# Reading a Mixed Protein Surface: A Minibinder Against Ribosome-Binding Factor A

How does one small protein grip a surface that changes character every few residues? Part of this site is an acidic helix, which calls for positive charge. Beside it lies a greasy patch, which calls for hydrophobic bulk. Between and beyond these run strands rich in threonine and a polar, partly acidic edge, where an unpaired polar group can be costly. A binder has to match each zone without spoiling its neighbor.

The target is ribosome-binding factor A from Geobacter metallireducens, a protein that helps mature the small ribosomal subunit. The binder is a 67-residue minibinder. All structures here are models, and whether a mutation helps, hurts or leaves binding alone is a computed judgment, not a measurement.

Target sequence: MYKRSDKVAEAIHELVSGLLVKGLKDPRIGFVTITGVKVSDDIRHATIYYTVMGSDEAKKSTLHGLNSSVGFIRKEVSKELRLRFAPELIFKYDESIEYGNRIDQLLKEIGSEEGGND

Starting binder sequence: ESRAERLRRHAREIDRFLRNAGGQLARAIREAEERGMTPADEELAEEMIEWILFLLPIPIRRILAEQ

Computed backbone of the complex, before any changes:
């Protein structure tokens, strides 16, 4: 059985992914994929890992748009999870995306060896 | 977590990725069509498709690594 923080993380992942499909109103937000959510054990902080299509400019623009949407997203999280106090949301670019691609490139050069652990 | 529960979790993760990425692409196309699709809109949609294909191996690799 998973901890309550893990259940909250799963719910936030689902909710934020749905909000991205529906469309957040900030036009600075590009094409964003949520790659993971981690929630602290006391459920006071949630880190939302994401990646974004495009250039460094799109990456910077998207971060600004996501940060400006935090209040709205916190309200939606609170409503959906029926939390009196929603966790603080921190959007963090998923740096492992580039590392994973580097590993895939090397695997193609060496052959079909499988990738590593999470 | 049982093996069946793990497989269902992996299926949900793949489904969520595809629903999210596909949904955003569909919305972008719909909005562009409503205002009059331009060649730039078509190029953006194609770029989004390429990005989705680029990202797809990541969730699959995470699932396989857990086995």

In the starting model, two binder helices face the target. Helix 1 runs along target residues Glu10 to Val21 and reaches Phe31 and Thr33. Helix 2 covers Phe31, Thr51, Val52 and Met53, then extends to Asp94, Ile97 and Asn101. Each candidate below is compared with the baseline, the best design so far.

## 1. R16Y

Binder Arg16, on helix 1, forms salt bridges with target Glu10 and Glu14, hydrogen-bonds to His13, and packs against His13, Glu14 and Ser17. In terms of binding, is the R16Y variant an improvement or a regression over the baseline?

Result: A regression, by prediction, so the baseline stays. The model cannot place Tyr16 reliably. A likely reason is charge: tyrosine is neutral and cannot replace arginine's salt bridges to two acids.

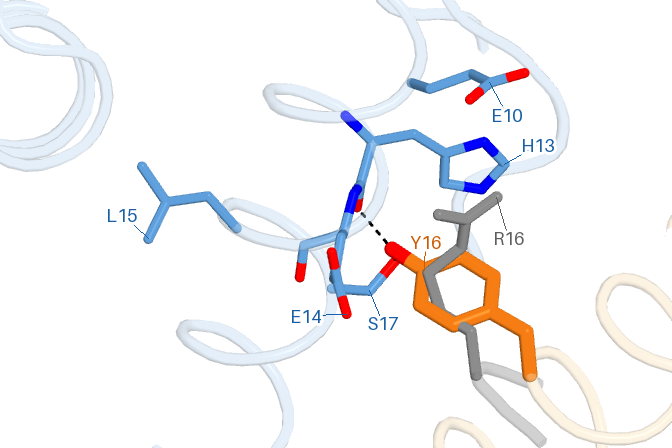
Close-up of R16Y, with the old side chain in gray, the new one in orange and target residues, including Glu10, His13, Glu14 and Ser17, in blue. In every panel, a dashed line is a polar contact in that particular model; the text follows the consensus of the predictions, so the two can differ.

## 2. E1H

Binder Glu1 sits in the loop at the start of the chain and makes no lasting contact with the target. Is the E1H variant expected to keep, gain or lose binding?

Result: Likely to keep it, according to the prediction; the baseline is unchanged. His1 finds no steady partner either, which probably explains why the swap matters so little.

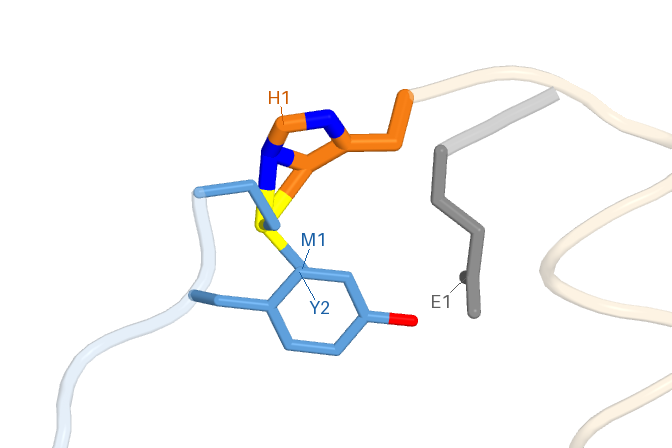
Close-up of E1H, with target residues Met1 and Tyr2 drawn.

## 3. R9I

Binder Arg9 is on helix 1, but has no steady target contact. Should R9I be prioritized when choosing which binders to make?

Result: No particular reason to; predicted binding is about the same, and the baseline stays. Ile9 also makes no steady contact. Exchanging a charged side chain for a greasy one seems to count for little where neither engages the target.

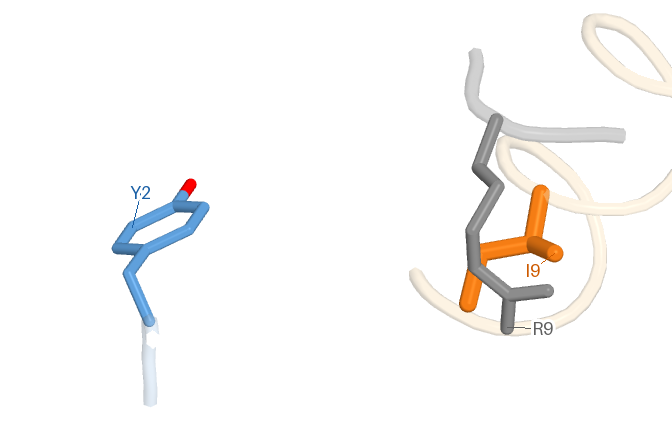
Close-up of R9I, with target residue Tyr2 drawn.

## 4. P39E

Binder Pro39 lies near the start of helix 2, away from the target. What would you expect P39E to do to the strength of binding, if anything?

Result: Probably nothing, the prediction says, and the mutation is not carried forward. Glu39 gains no target contact, so its new charge likely has no partner to help or offend.

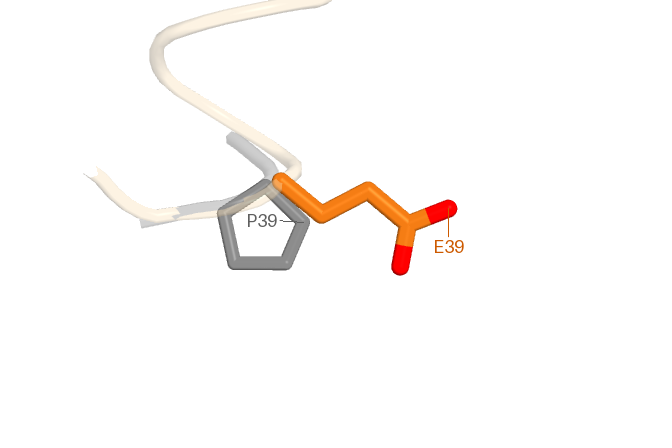
Close-up of P39E, where no target residue is close enough to be drawn.

## 5. F54Y/A65L

Two mutations on helix 2 come together. Binder Phe54 packs against target Asn101, while Ala65 has no steady contact. Is this candidate an improvement or a regression over the baseline?

Result: Neither; it is predicted to perform on par, and the baseline stays. Tyr54 still packs against Asn101, and Leu65 still touches nothing steadily. Tyrosine keeps phenylalanine's aromatic ring, which may be why the contact survives.

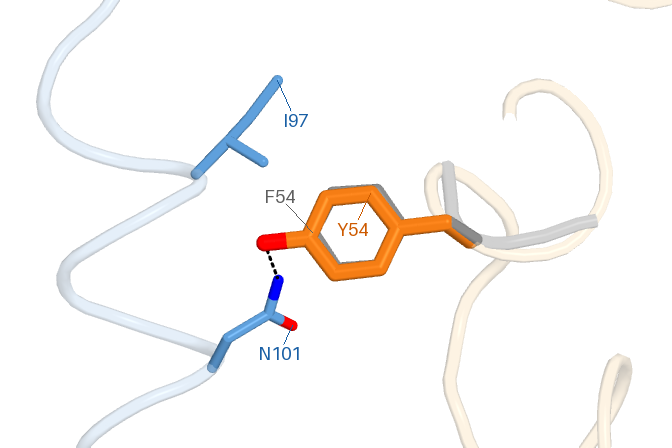
Close-up of F54Y, with target residues Ile97 and Asn101 drawn.

## 6. R16H/L55Q

Arg16 returns, with its salt bridges to Glu10 and Glu14 and its contacts with His13 and Ser17. Its companion this time is binder Leu55, on helix 2, which packs against target Thr33 and Thr51. Is the R16H/L55Q variant expected to keep, gain or lose binding?

Result: Likely to lose binding, by prediction, so neither mutation is kept. Neither new side chain is placed with confidence. Histidine carries at most a partial positive charge near neutral pH, and glutamine is more polar than leucine; either change could contribute, and the pair cannot separate them.

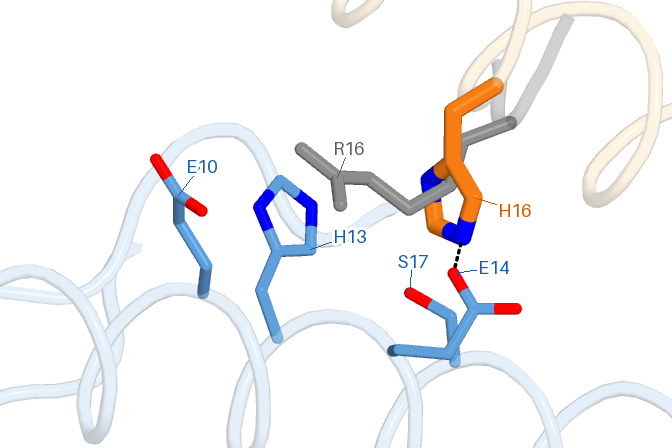
Close-up of R16H, with target residues Glu10, His13, Glu14 and Ser17 drawn.

## 7. N20W

Binder Asn20, on helix 1, hydrogen-bonds to the backbone of target Ser17 and packs against Ser17 and Val21. Should N20W be prioritized?

Result: No, deprioritize it; predicted binding falls, and the baseline stays. The model gives no dependable position for Trp20. Size is the likely problem, since tryptophan is far bulkier than the asparagine that fits here.

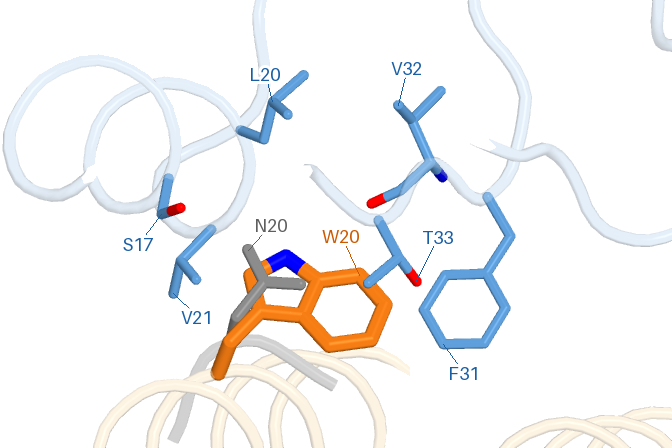
Close-up of N20W, with target residues including Ser17, Leu20, Val21 and Phe31 drawn.

## 8. A21N

Next door, binder Ala21 only grazes target Phe31. What would you expect A21N to do to the strength of binding?

Result: Probably strengthen it, on the computed ranking, and A21N joins the baseline. Asn21 now packs against Phe31 and hydrogen-bonds to Thr33. Neighboring Asn20 loses its hydrogen bond to the Ser17 backbone. The gain plausibly comes from a longer, polar side chain reaching a threonine that alanine could not.

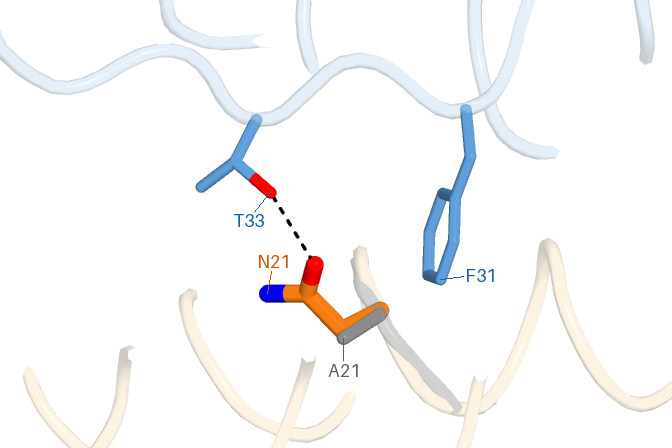
Close-up of A21N, with target residues Phe31 and Thr33 drawn.

## 9. Q24I

Binder Gln24, on helix 1, packs against target Leu20, Val21 and Phe31 while hydrogen-bonding to the backbone of Val32. Is the Q24I variant an improvement or a regression over the baseline?

Result: A regression, by prediction, and the baseline keeps Gln24. Ile24 retains all three packing contacts but loses the hydrogen bond; binder Phe17 also loses its packing against Thr33. Isoleucine's side chain cannot hydrogen-bond, which probably matters here.

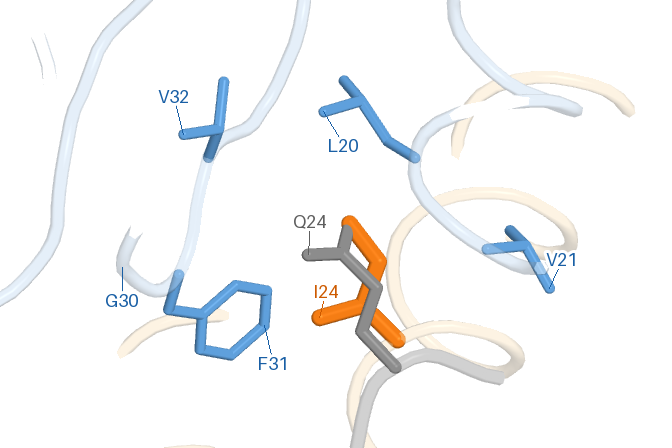
Close-up of Q24I, with target residues Leu20, Val21, Gly30, Phe31 and Val32 drawn.

## 10. E43A

Binder Glu43 is on helix 2 and has no steady target contact. Is the E43A variant expected to keep, gain or lose binding?

Result: Likely to gain binding, the prediction says, and E43A enters the baseline. Yet Ala43 touches nothing steadily, and binder Arg62 loses its hydrogen bond to the backbone of target Thr35. The contacts do not explain this gain.

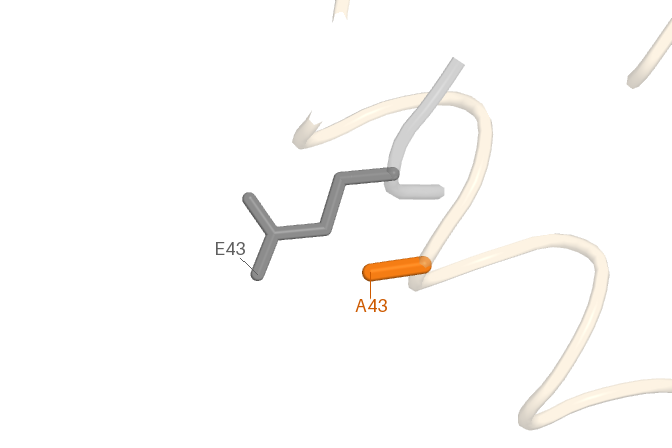
Close-up of E43A, where no target residue is close enough to be drawn.

## 11. R12N/N20S

Both mutations are on helix 1. In the current baseline, binder Arg12 forms a salt bridge with target Glu10, and Asn20 packs against Ser17. Should R12N/N20S be prioritized?

Result: Yes, prioritize it; predicted binding rises, and both mutations are carried forward. Asn12 barely meets Glu10 and Glu14. Ser20 packs against Ser17 and hydrogen-bonds to its backbone, while Arg62 regains its bond to the Thr35 backbone. Small, polar serine seems to suit position 20, but the pair does not show which mutation earns the gain.

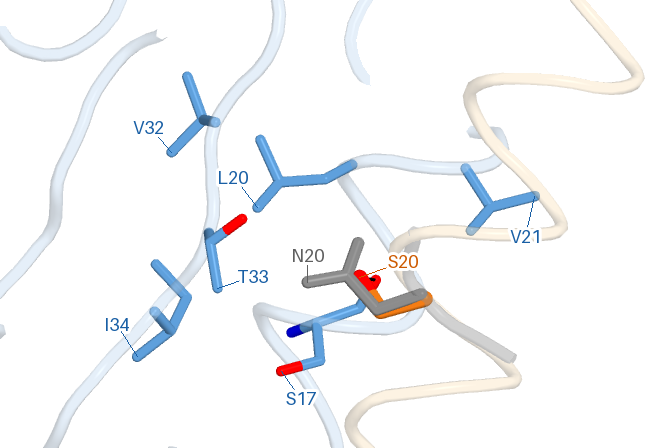
Close-up of N20S, with target residues including Ser17, Leu20, Val21 and Thr33 drawn.

## 12. M48W/W51F

These two mutations alter the greasy center of helix 2. Binder Met48 packs against target Phe31 and Met53; Trp51 packs against Phe31, Val52 and Met53. What would you expect the pair to do to the strength of binding?

Result: Probably weaken it, and by a large margin in the prediction; the baseline stays. Trp48 keeps both contacts, but Phe51 loses Phe31. On helix 1, Asn21 and Gln24 lose their packing on Phe31 too, and Ser20 loses its hydrogen bond to Ser17. Changing the size of both side chains may disturb how the helices share Phe31, though neither mutation can be blamed alone.

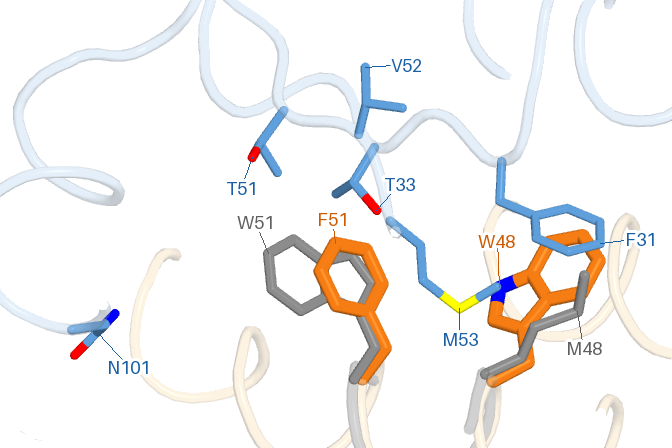
Close-up of W51F and M48W, with target residues including Phe31, Thr51, Val52 and Met53 drawn.

## 13. L44R

Binder Leu44, on helix 2, makes only marginal contact with target Met53. Is the L44R variant an improvement or a regression over the baseline?

Result: Neither; it is predicted to perform on par, and the baseline is unchanged. Arg44 has the same marginal contact with Met53. With so little at stake in the contact, the added charge apparently makes little difference.

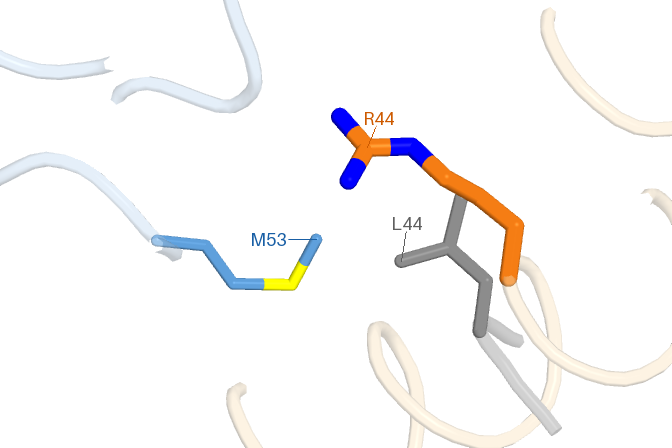
Close-up of L44R, with target residue Met53 drawn.

## 14. N12R/E47Q/P59M

Three mutations arrive together. Binder Asn12 barely meets target Glu10 and Glu14, Glu47 packs against Met53, and Pro59 has no steady contact. N12R restores the starting residue. Is this variant expected to keep, gain or lose binding?

Result: Likely to gain binding, by prediction, and all three mutations enter the baseline. Arg12 only brushes Glu10, Gln47 still packs against Met53, and Met59 now packs against Thr35. Arg62 gains a hydrogen bond to Ser96 but loses the one to the Thr35 backbone, and Ile58 loses its packing on Ile97. Methionine's longer, flexible side chain may help, but the credit cannot be divided.

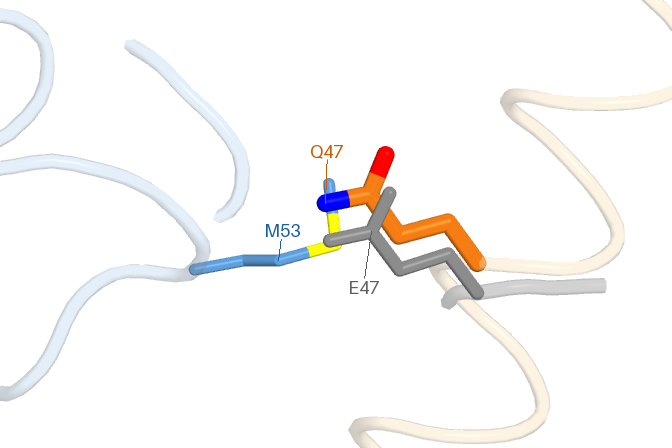
Close-up of E47Q, with target residue Met53 drawn.

## 15. Q47E/F54Y/M59I

All three mutations are on helix 2. Binder Gln47 packs against target Met53, Phe54 against Asn101, and Met59 against Thr35. Should this candidate be prioritized?

Result: No particular reason to; predicted binding is about the same, and the baseline stays. Glu47 keeps its packing, Tyr54 now hydrogen-bonds to Asn101, and Ile59 only grazes Thr35. Tyrosine's hydroxyl allows the new bond, but any benefit may be offset elsewhere in the trio.

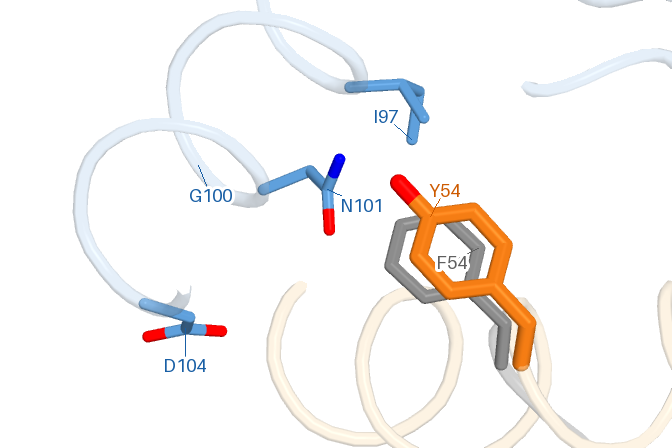
Close-up of F54Y, with target residues Ile97, Gly100, Asn101 and Asp104 drawn.

## 16. R62A

Binder Arg62, on helix 2, forms a salt bridge with target Asp94 and hydrogen-bonds to Ser96. What would you expect R62A to do to the strength of binding?

Result: Probably weaken it, with a large predicted loss, so Arg62 stays. The model offers no trustworthy placement for the variant. Alanine has neither the charge nor the reach to replace arginine's contacts, a likely reason for the drop.

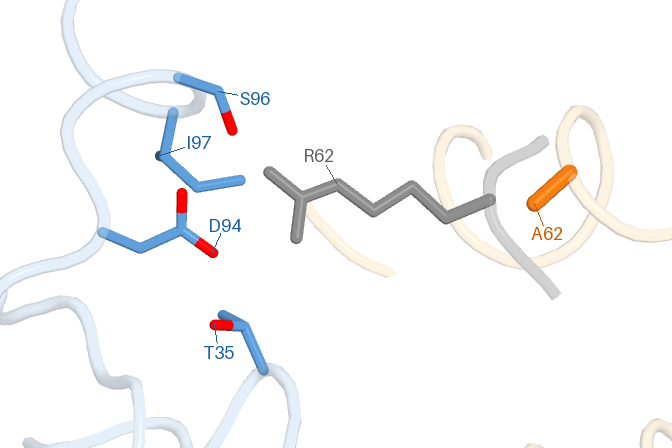
Close-up of R62A, laid onto the earlier design's pose, with target residues Thr35, Asp94, Ser96 and Ile97 drawn.

## The best design

The best design is the baseline set by candidate 14. It differs from the start by N20S, A21N, E43A, E47Q and P59M, and is predicted to bind far better than the start.

Final binder sequence: ESRAERLRRHAREIDRFLRSNGGQLARAIREAEERGMTPADEALAEQMIEWILFLLPIMIRRILAEQ

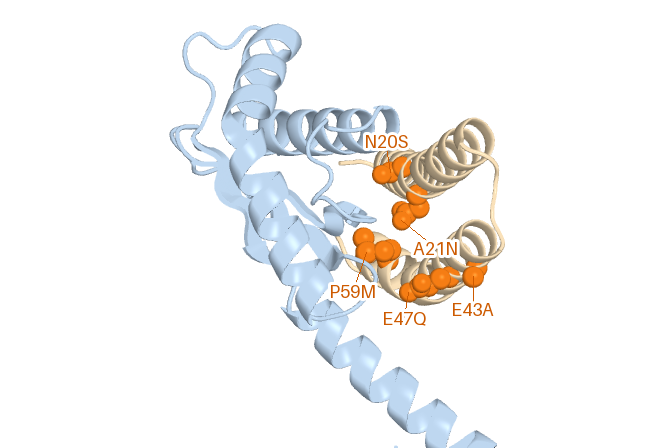
The whole final complex, with the target in pale blue, the binder in pale orange and the side chains that differ from the start as orange spheres.

## What this target wants from a binder

Facing the acidic helix, the predictions favor arginine at binder position 16, near Glu10 and Glu14; tyrosine fares worse, as does histidine when paired with L55Q. Position 12 is less clear, since both arginine and asparagine appear in improving combinations.

Where helix 1 crosses toward the strands, the predictions favor modest polar side chains. Asparagine at 21 reaches Thr33, and glutamine at 24 combines greasy packing with a hydrogen bond to the Val32 backbone. Position 20 tolerates asparagine or serine, but not tryptophan.

Around Phe31 and Met53, the predictions favor keeping Met48 and Trp51 together. Leu55 is probably worth keeping against Thr33 and Thr51, though its only test was a shared one. Position 54 accepts either phenylalanine or tyrosine beside Asn101.

At the far edge, Arg62 appears essential for Asp94 and Ser96. Met59 and Gln47 belong to an improving trio, but their separate value is unknown. Alanine at 43 is favored for reasons the contacts do not reveal.

Above all, the predictions advise against removing positive charge that faces an acid, forcing bulk into position 20, or trading away a hydrogen bond merely to keep greasy contact.